Interviewer: The starting design is a 93-residue minibinder: SKKKKLKVKVLEVVELKYDGEGNYAAVLKVKVTDDDGNVIKDDSSPGSGFYKPNDDDTINVVVNVQYEDELEIIEVTIPVDGSIPKTEYELEV

Its target is the Escherichia coli transcriptional regulatory protein RcsB: MNNMNVIIADDHPIVLFGIRKSLEQIEWVNVVGEFEDSTALINNLPKLDAHVLITDLSMPGDKYGDGITLIKYIKRHFPSLSIIVLTMNNNPAILSAVLDLDIEGIVLKQGAPTDLPKALAALQKGKKFTPESVSRLLEKISAGGYGDKRLSPKESEVLRLFAEGFLVTEIAKKLNRSIKTISSQKKSAMMKLGVENDIALLNYLSSVTLSPADKD

Co-folded model of the target and the binder:
Amino acid sequence: MNNMNVIIADDHPIVLFGIRKSLEQIEWVNVVGEFEDSTALINNLPKLDAHVLITDLSMPGDKYGDGITLIKYIKRHFPSLSIIVLTMNNNPAILSAVLDLDIEGIVLKQGAPTDLPKALAALQKGKKFTPESVSRLLEKISAGGYGDKRLSPKESEVLRLFAEGFLVTEIAKKLNRSIKTISSQKKSAMMKLGVENDIALLNYLSSVTLSPADKD
Amino acid sequence: SKKKKLKVKVLEVVELKYDGEGNYAAVLKVKVTDDDGNVIKDDSSPGSGFYKPNDDDTINVVVNVQYEDELEIIEVTIPVDGSIPKTEYELEV
């Protein structure tokens, strides 16, 4: 068994404490860094001999941001670093978007607490980890025939304004479309994304960058 | 061909932290015995709890146990008030 150097990133000190205490029980795991923001994380990564990053999707950091943008940055600049995402979010659109980043594992904070040690054990064997609850959720979406995530330009436009906090009535006025048209486009986009309500939609939109001129 | 069993008893909730945002962390003292009553572990064994309590005001905490060169991963449930559960937990190894 090779020793595994692990970094933990989460903006909640209690979570960092709990993860470190759990992982200390594993003889082949060394926690070599803990960070509460992405700027501290990125600035210290070159100084650490880390094999695995366990990271939340949401944390402060003006320079490097968080979420999917941060993970893309890390994969580009630290390609040898294995990434396990630890998230509160059970939104299928967010989980699917995270899995599309070709990371080594995903663990739900509200899932079984055994999942994090299991994820590390899988990684030690060169395998990826996805909890069964996440897999079932994504299979249900695929079986329903709504797995196509490609939004039309009009749907993307509506979701961008919705994410900015505009009401459907306000979006209708801004885009010179009927309220019925905007509502239909929003519902169609939600169906394509696999989200069931506005809360789930807003969680997804806050986790990703929505723009036709999307930046890296 | 018979599988051995480990029994896990929580002896003490050594530490229970809460951040007011629903995140918990706990450190437990546990006693682990095999089928013959041999003590495998009898010390502070940090558990992990780093997310919202269950709806019944309990948290699930992981105890990792090295047994015969394998990592055995045990989930125990404790009340958020730090009471010691009376239930022993079993793991088939």

How does the binder sit?

Designer: All structures and binding outcomes here are computed, not measured. The binder lays its strands across target helices and neighbouring loops. Its first two strands cover target I14 and F17. On strand 3, F50 nestles among target V15, I19, L86 and K109, while strands 4 and 5 meet the target around Q25, I26, P113 and P117.

Interviewer: The first design combines K41G, N60L, I73P and I78V. Is the predicted effect on affinity positive, negative or null?

Designer: Null, so the start remains the running best. On strand 5, I73 rests against target T114, P117 and K118, whereas proline only grazes T114. Binder positions 41 and 60 lose faint contacts, and 78 has no steady contact either way. Gains elsewhere, including hydrogen bonds from binder S48 to target Q25, may compensate.

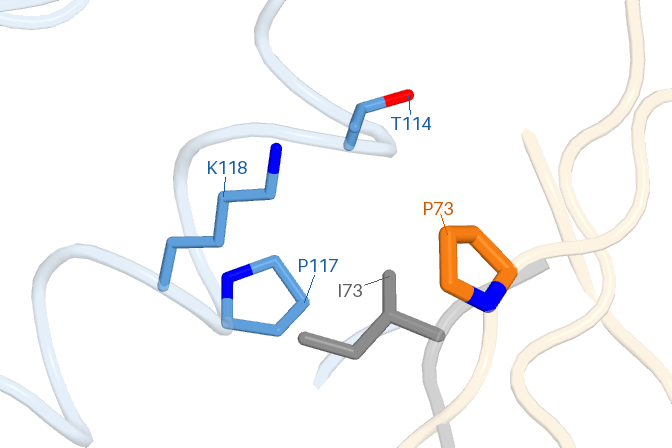
I73P beside target T114, P117 and K118, with the old side chain gray, the new one orange and target residues blue. Each close-up shows one of several predicted models, with close polar atoms joined by dashes; only those that persist from model to model count as bonds in the text.

Interviewer: True or false: N64H is predicted to weaken binding.

Designer: False; it barely shifts, and the swap is dropped. This strand 4 asparagine hydrogen-bonds to the backbone of target S22 and lies against Q25 and I26. Histidine bonds to target Q25 and the backbone of P113 as the pose shifts, apparently an even trade of polar contacts.

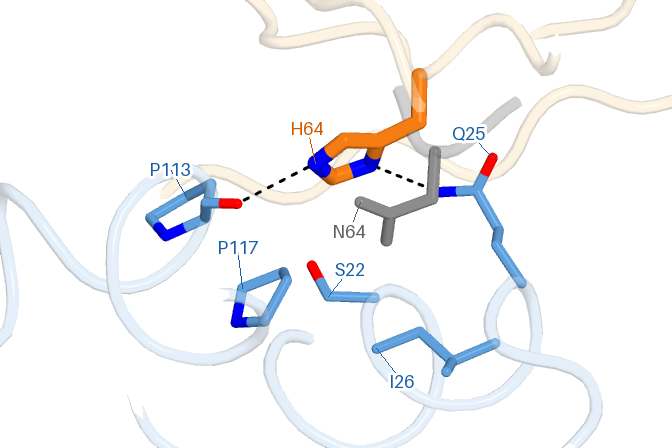
N64H with target S22, Q25, I26, P113 and P117.

Interviewer: Could you say whether N23Q is favourable?

Designer: It is probably unfavourable in the prediction, so N23 stays. On strand 2, asparagine sits against target I14, while the longer glutamine only brushes I14 and M88. The pose moves and binder Y51 leaves target P113, so the extra length may disturb the fit.

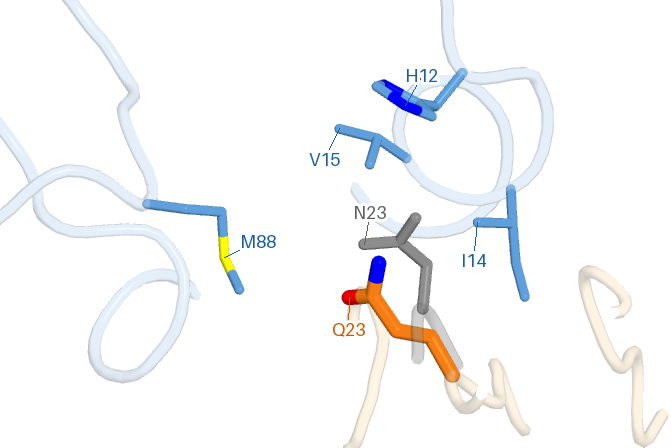
N23Q with target H12, I14, V15 and M88.

Interviewer: Is the effect of S48H positive, negative or null?

Designer: Null, as modelled, and serine stays. This strand 3 position gives up a hydrogen bond to target S22, and the histidine leans on target P113 instead. The new packing plausibly offsets the lost bond.

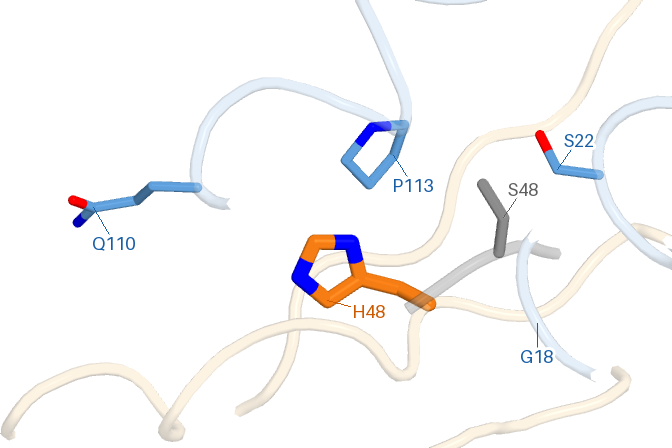
S48H with target G18, S22, Q110 and P113.

Interviewer: True or false: N64I makes a weaker binder.

Designer: False; predicted binding is far stronger, and this becomes the running best. Isoleucine loses the hydrogen bond to target S22, but keeps the backbone bond to Q25, still touches Q25 and I26, and reaches P117. Target I26 and P117 are nonpolar, so a branched hydrocarbon probably suits them better than either asparagine or histidine, whose polar groups are costly to bury.

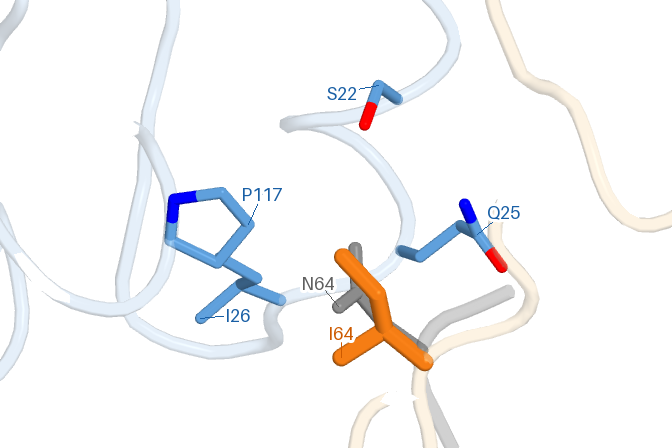
N64I with target S22, Q25, I26 and P117.

Interviewer: On that background, is combining P46A, F50K, Y51K and I64V favourable?

Designer: No, it is predicted to be far worse, and none carries forward. Binder F50 lies against target V15, K109 and P113, while its replacement meets only M88. Binder position 51 loses target M88, V64 lacks isoleucine's contact with target I26, and A46 meets target K21 and Q25. Replacing aromatic rings with charges is a plausible cause, but this design cannot separate the swaps.

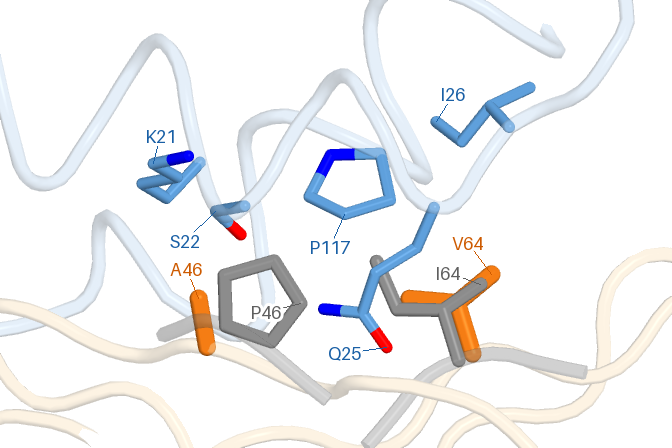
I64V and P46A with target K21, S22, Q25, I26 and P117.

Interviewer: Is F50K alone positive, negative or null?

Designer: Strongly negative in the prediction, so F50 stays. Phenylalanine fits against target V15, K109 and P113; with lysine, the binder cannot be placed reliably at all. The ring probably anchors a largely nonpolar patch, where a positive charge would be poorly hydrated and close to target K109. This swap could suffice to explain the previous design's decline.

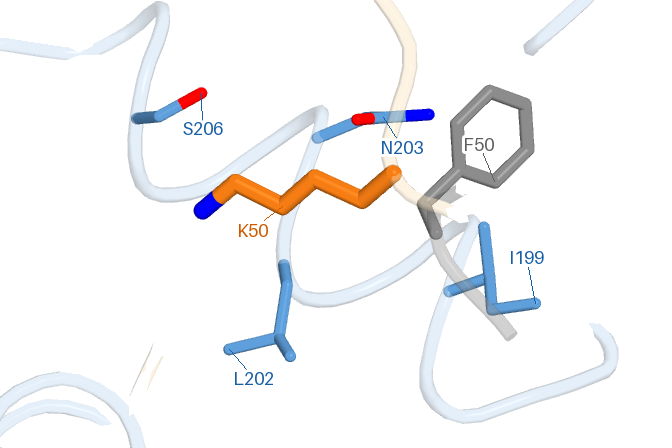
F50K, with the old binder laid onto the new pose, beside target I199, L202, N203 and S206.

Interviewer: True or false: N23F weakens binding.

Designer: False; computed binding hardly moves, and the swap is not kept. In the running best, N23 touches target I14 and V15. Phenylalanine adds target M88 and K109, while binder V62 loses target T114. A wider footprint is not automatically an advantage.

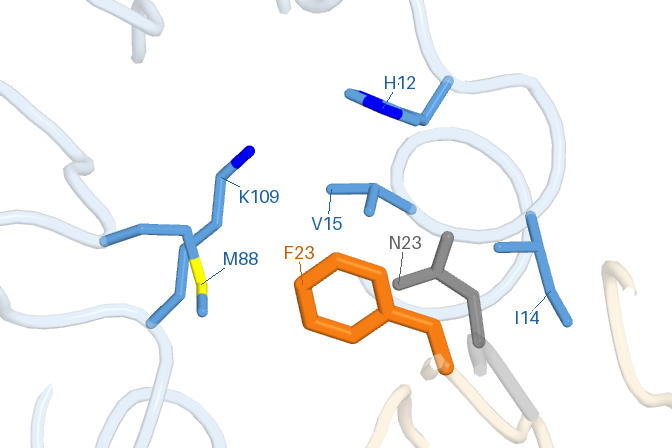
N23F with target H12, I14, V15, M88 and K109.

Interviewer: Would K17S be a favourable swap?

Designer: It is predicted to be neutral, leaving the running best unchanged. On strand 1, lysine stretches over target I14 and F17, and serine reaches only I14. Binder E15 picks up target F17, which may cover the loss.

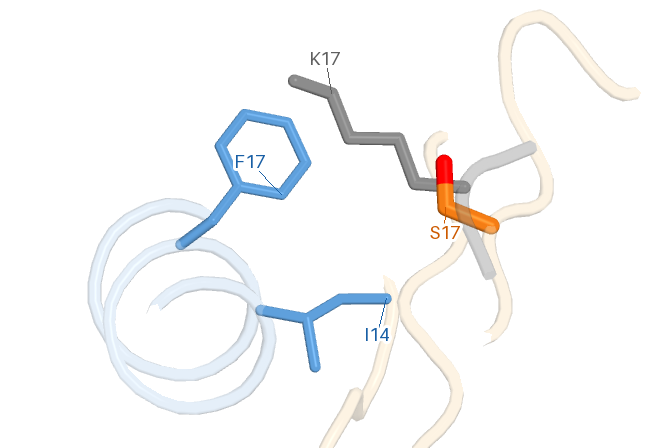
K17S with target I14 and F17.

Interviewer: Is P46A alone positive, negative or null?

Designer: Positive in the prediction, and it joins N64I in the running best. Proline on strand 3 presses against target Q25, whereas alanine only skims K21 and Q25. However, neighbouring binder G47 gains a backbone hydrogen bond to target S22. Removing proline's constraining ring may let the strand settle more comfortably against the helix.

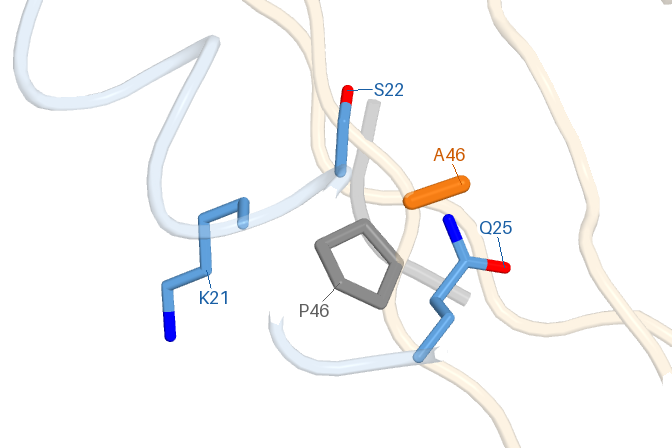
P46A with target K21, S22 and Q25.

Interviewer: True or false: K17L, S45D, Y51F and Q66N together weaken binding.

Designer: False; expected binding is about the same, so the set is left aside. Binder Y51 has no stable partner in the running best, and phenylalanine finds target M88. Leucine retains lysine's contacts with target I14 and F17, while binder positions 45 and 66 stay marginal. Target P113 gains binder S48 but loses N60 and E75, so the changes may cancel.

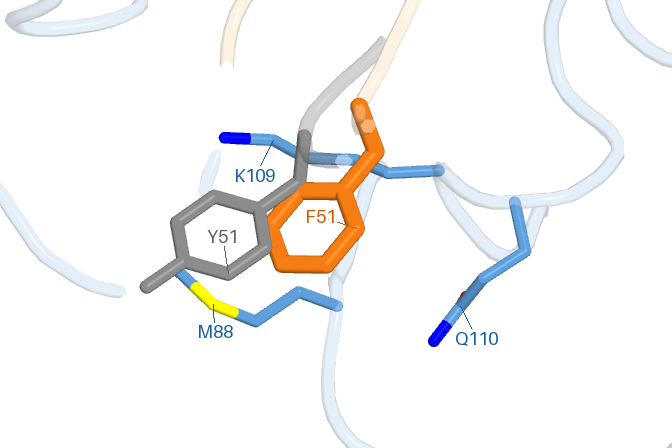
Y51F with target M88, K109 and Q110.

Interviewer: Could you say whether E21K is favourable?

Designer: Neither favourable nor harmful, as modelled, and E21 stays. This loop glutamate hydrogen-bonds to target H12, which lysine scarcely reaches. Binder Y51 bonds to that histidine instead, perhaps making up for it.

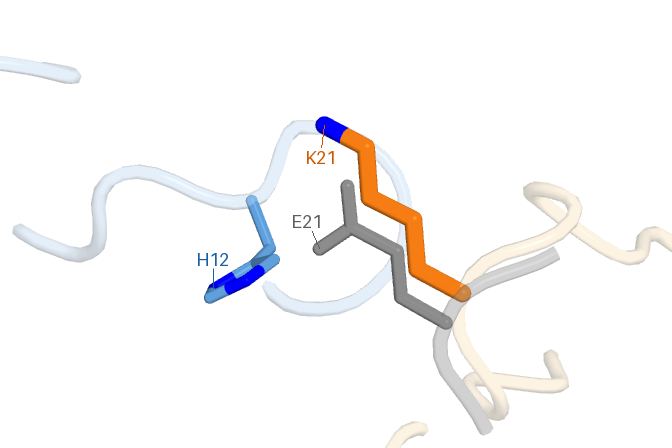
E21K with target H12.

Interviewer: Is K17L by itself positive, negative or null?

Designer: Null by prediction, so it is not adopted. Leucine covers target I14 and F17 just as lysine does. Lysine's hydrocarbon stem probably already provides what these nonpolar residues can use, and the tolerance of serine suggests little depends on it.

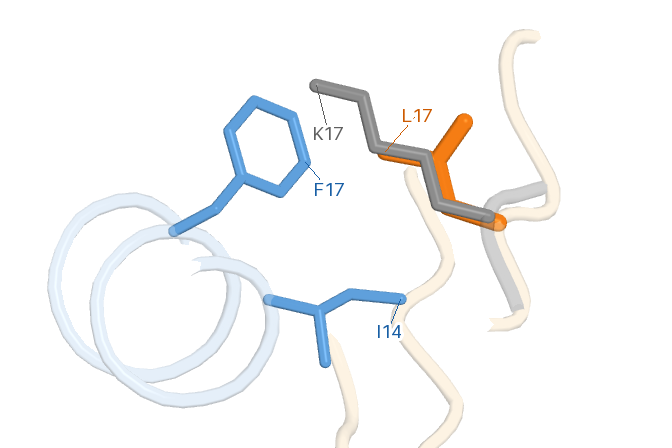
K17L with target I14 and F17.

Interviewer: True or false: combining K17L, G20D, Y51F and Q66N makes a weaker binder.

Designer: False; it is predicted to be slightly stronger, and all four enter the running best. Binder F51 settles against target K109, Q110 and P113, where tyrosine has no lasting contact. L17 keeps target I14 and F17, and N66 trades a faint touch on target W28 for one on E27. Binder loop position 20 has no steady partner before or after. The ring's packing may help, but the similar set with S45D instead of G20D is neutral, so no single swap earns the credit.

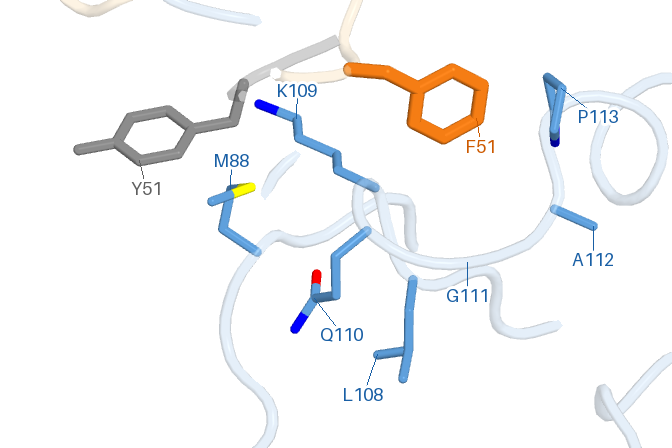
Y51F with target M88, K109, Q110, P113 and their neighbours.

Interviewer: Are Y24W, A46H, G47Q and F51W favourable together?

Designer: No, predicted binding is worse, and the running best stands. Binder W51 spreads over target V15, L86, M88, K109 and Q110, bonding to the backbone of K109. H46 and Q47 lie more fully against the target helix, while position 24 still just grazes target I14. Meanwhile, binder F50 loses target I19, and E15 loses target F17. Extra bulk may crowd strand 3, though no one swap can be blamed.

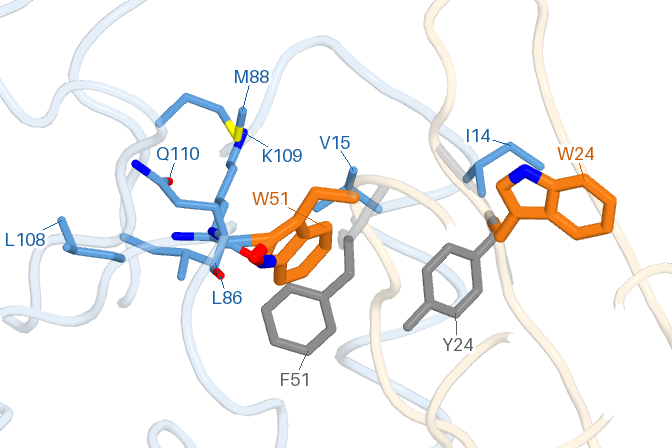
F51W and Y24W with target I14, V15, L86, M88, L108, K109 and Q110.

Interviewer: Is the effect of G49S positive, negative or null?

Designer: Null, as computed, so glycine stays. Serine on strand 3 makes fuller contact with target G18, and binder F51 gains target V15 and M88. The contacts of binder F50 with target I19 and binder E15 with target F17 disappear here too, so those losses alone probably do not explain the previous outcome.

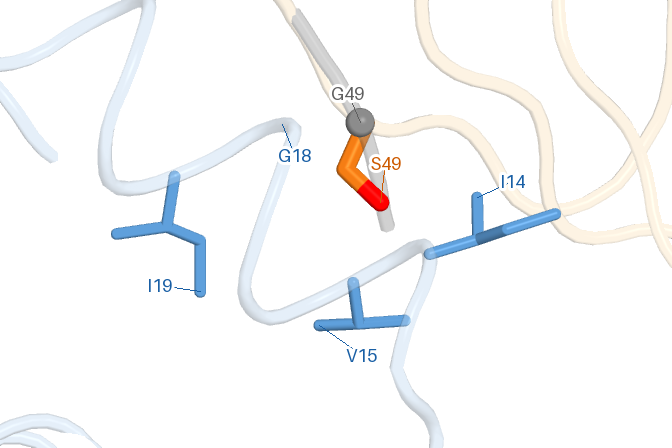
G49S with target I14, V15, G18 and I19.

Interviewer: Which design is best overall?

Designer: The one carrying K17L, G20D, P46A, Y51F, N64I and Q66N. It is predicted to bind far better than the start, with a confidently modelled interface.

Its sequence is: SKKKKLKVKVLEVVELLYDDEGNYAAVLKVKVTDDDGNVIKDDSSAGSGFFKPNDDDTINVVVIVNYEDELEIIEVTIPVDGSIPKTEYELEV

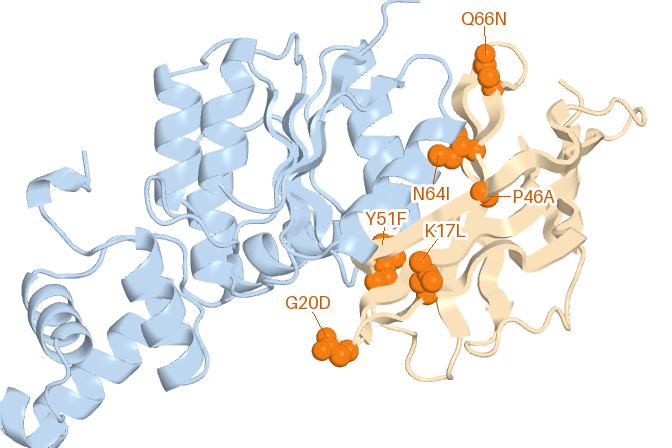
The whole final complex, with the target pale blue, the binder pale orange and side chains that differ from the start as orange spheres.

Interviewer: What does this target want from a binder?

Designer: The predictions favour two nonpolar anchors: phenylalanine at binder position 50, against target V15, I19, L86 and K109, and isoleucine at 64, against target Q25, I26 and P117. Backbone hydrogen bonds from strand 4 to target Q25 accompany that packing. They also favour alanine over proline at binder position 46. Phenylalanine fits at 51, although its support comes only from a slight, shared gain.

Binder positions 17, 21, 48 and 49 tolerate the alternatives tried, while 23 accepts phenylalanine but probably not glutamine. The predictions argue against lysine at 50, polar asparagine or histidine at 64, and adding several bulky residues along strand 3 at once, even when they touch more of the target.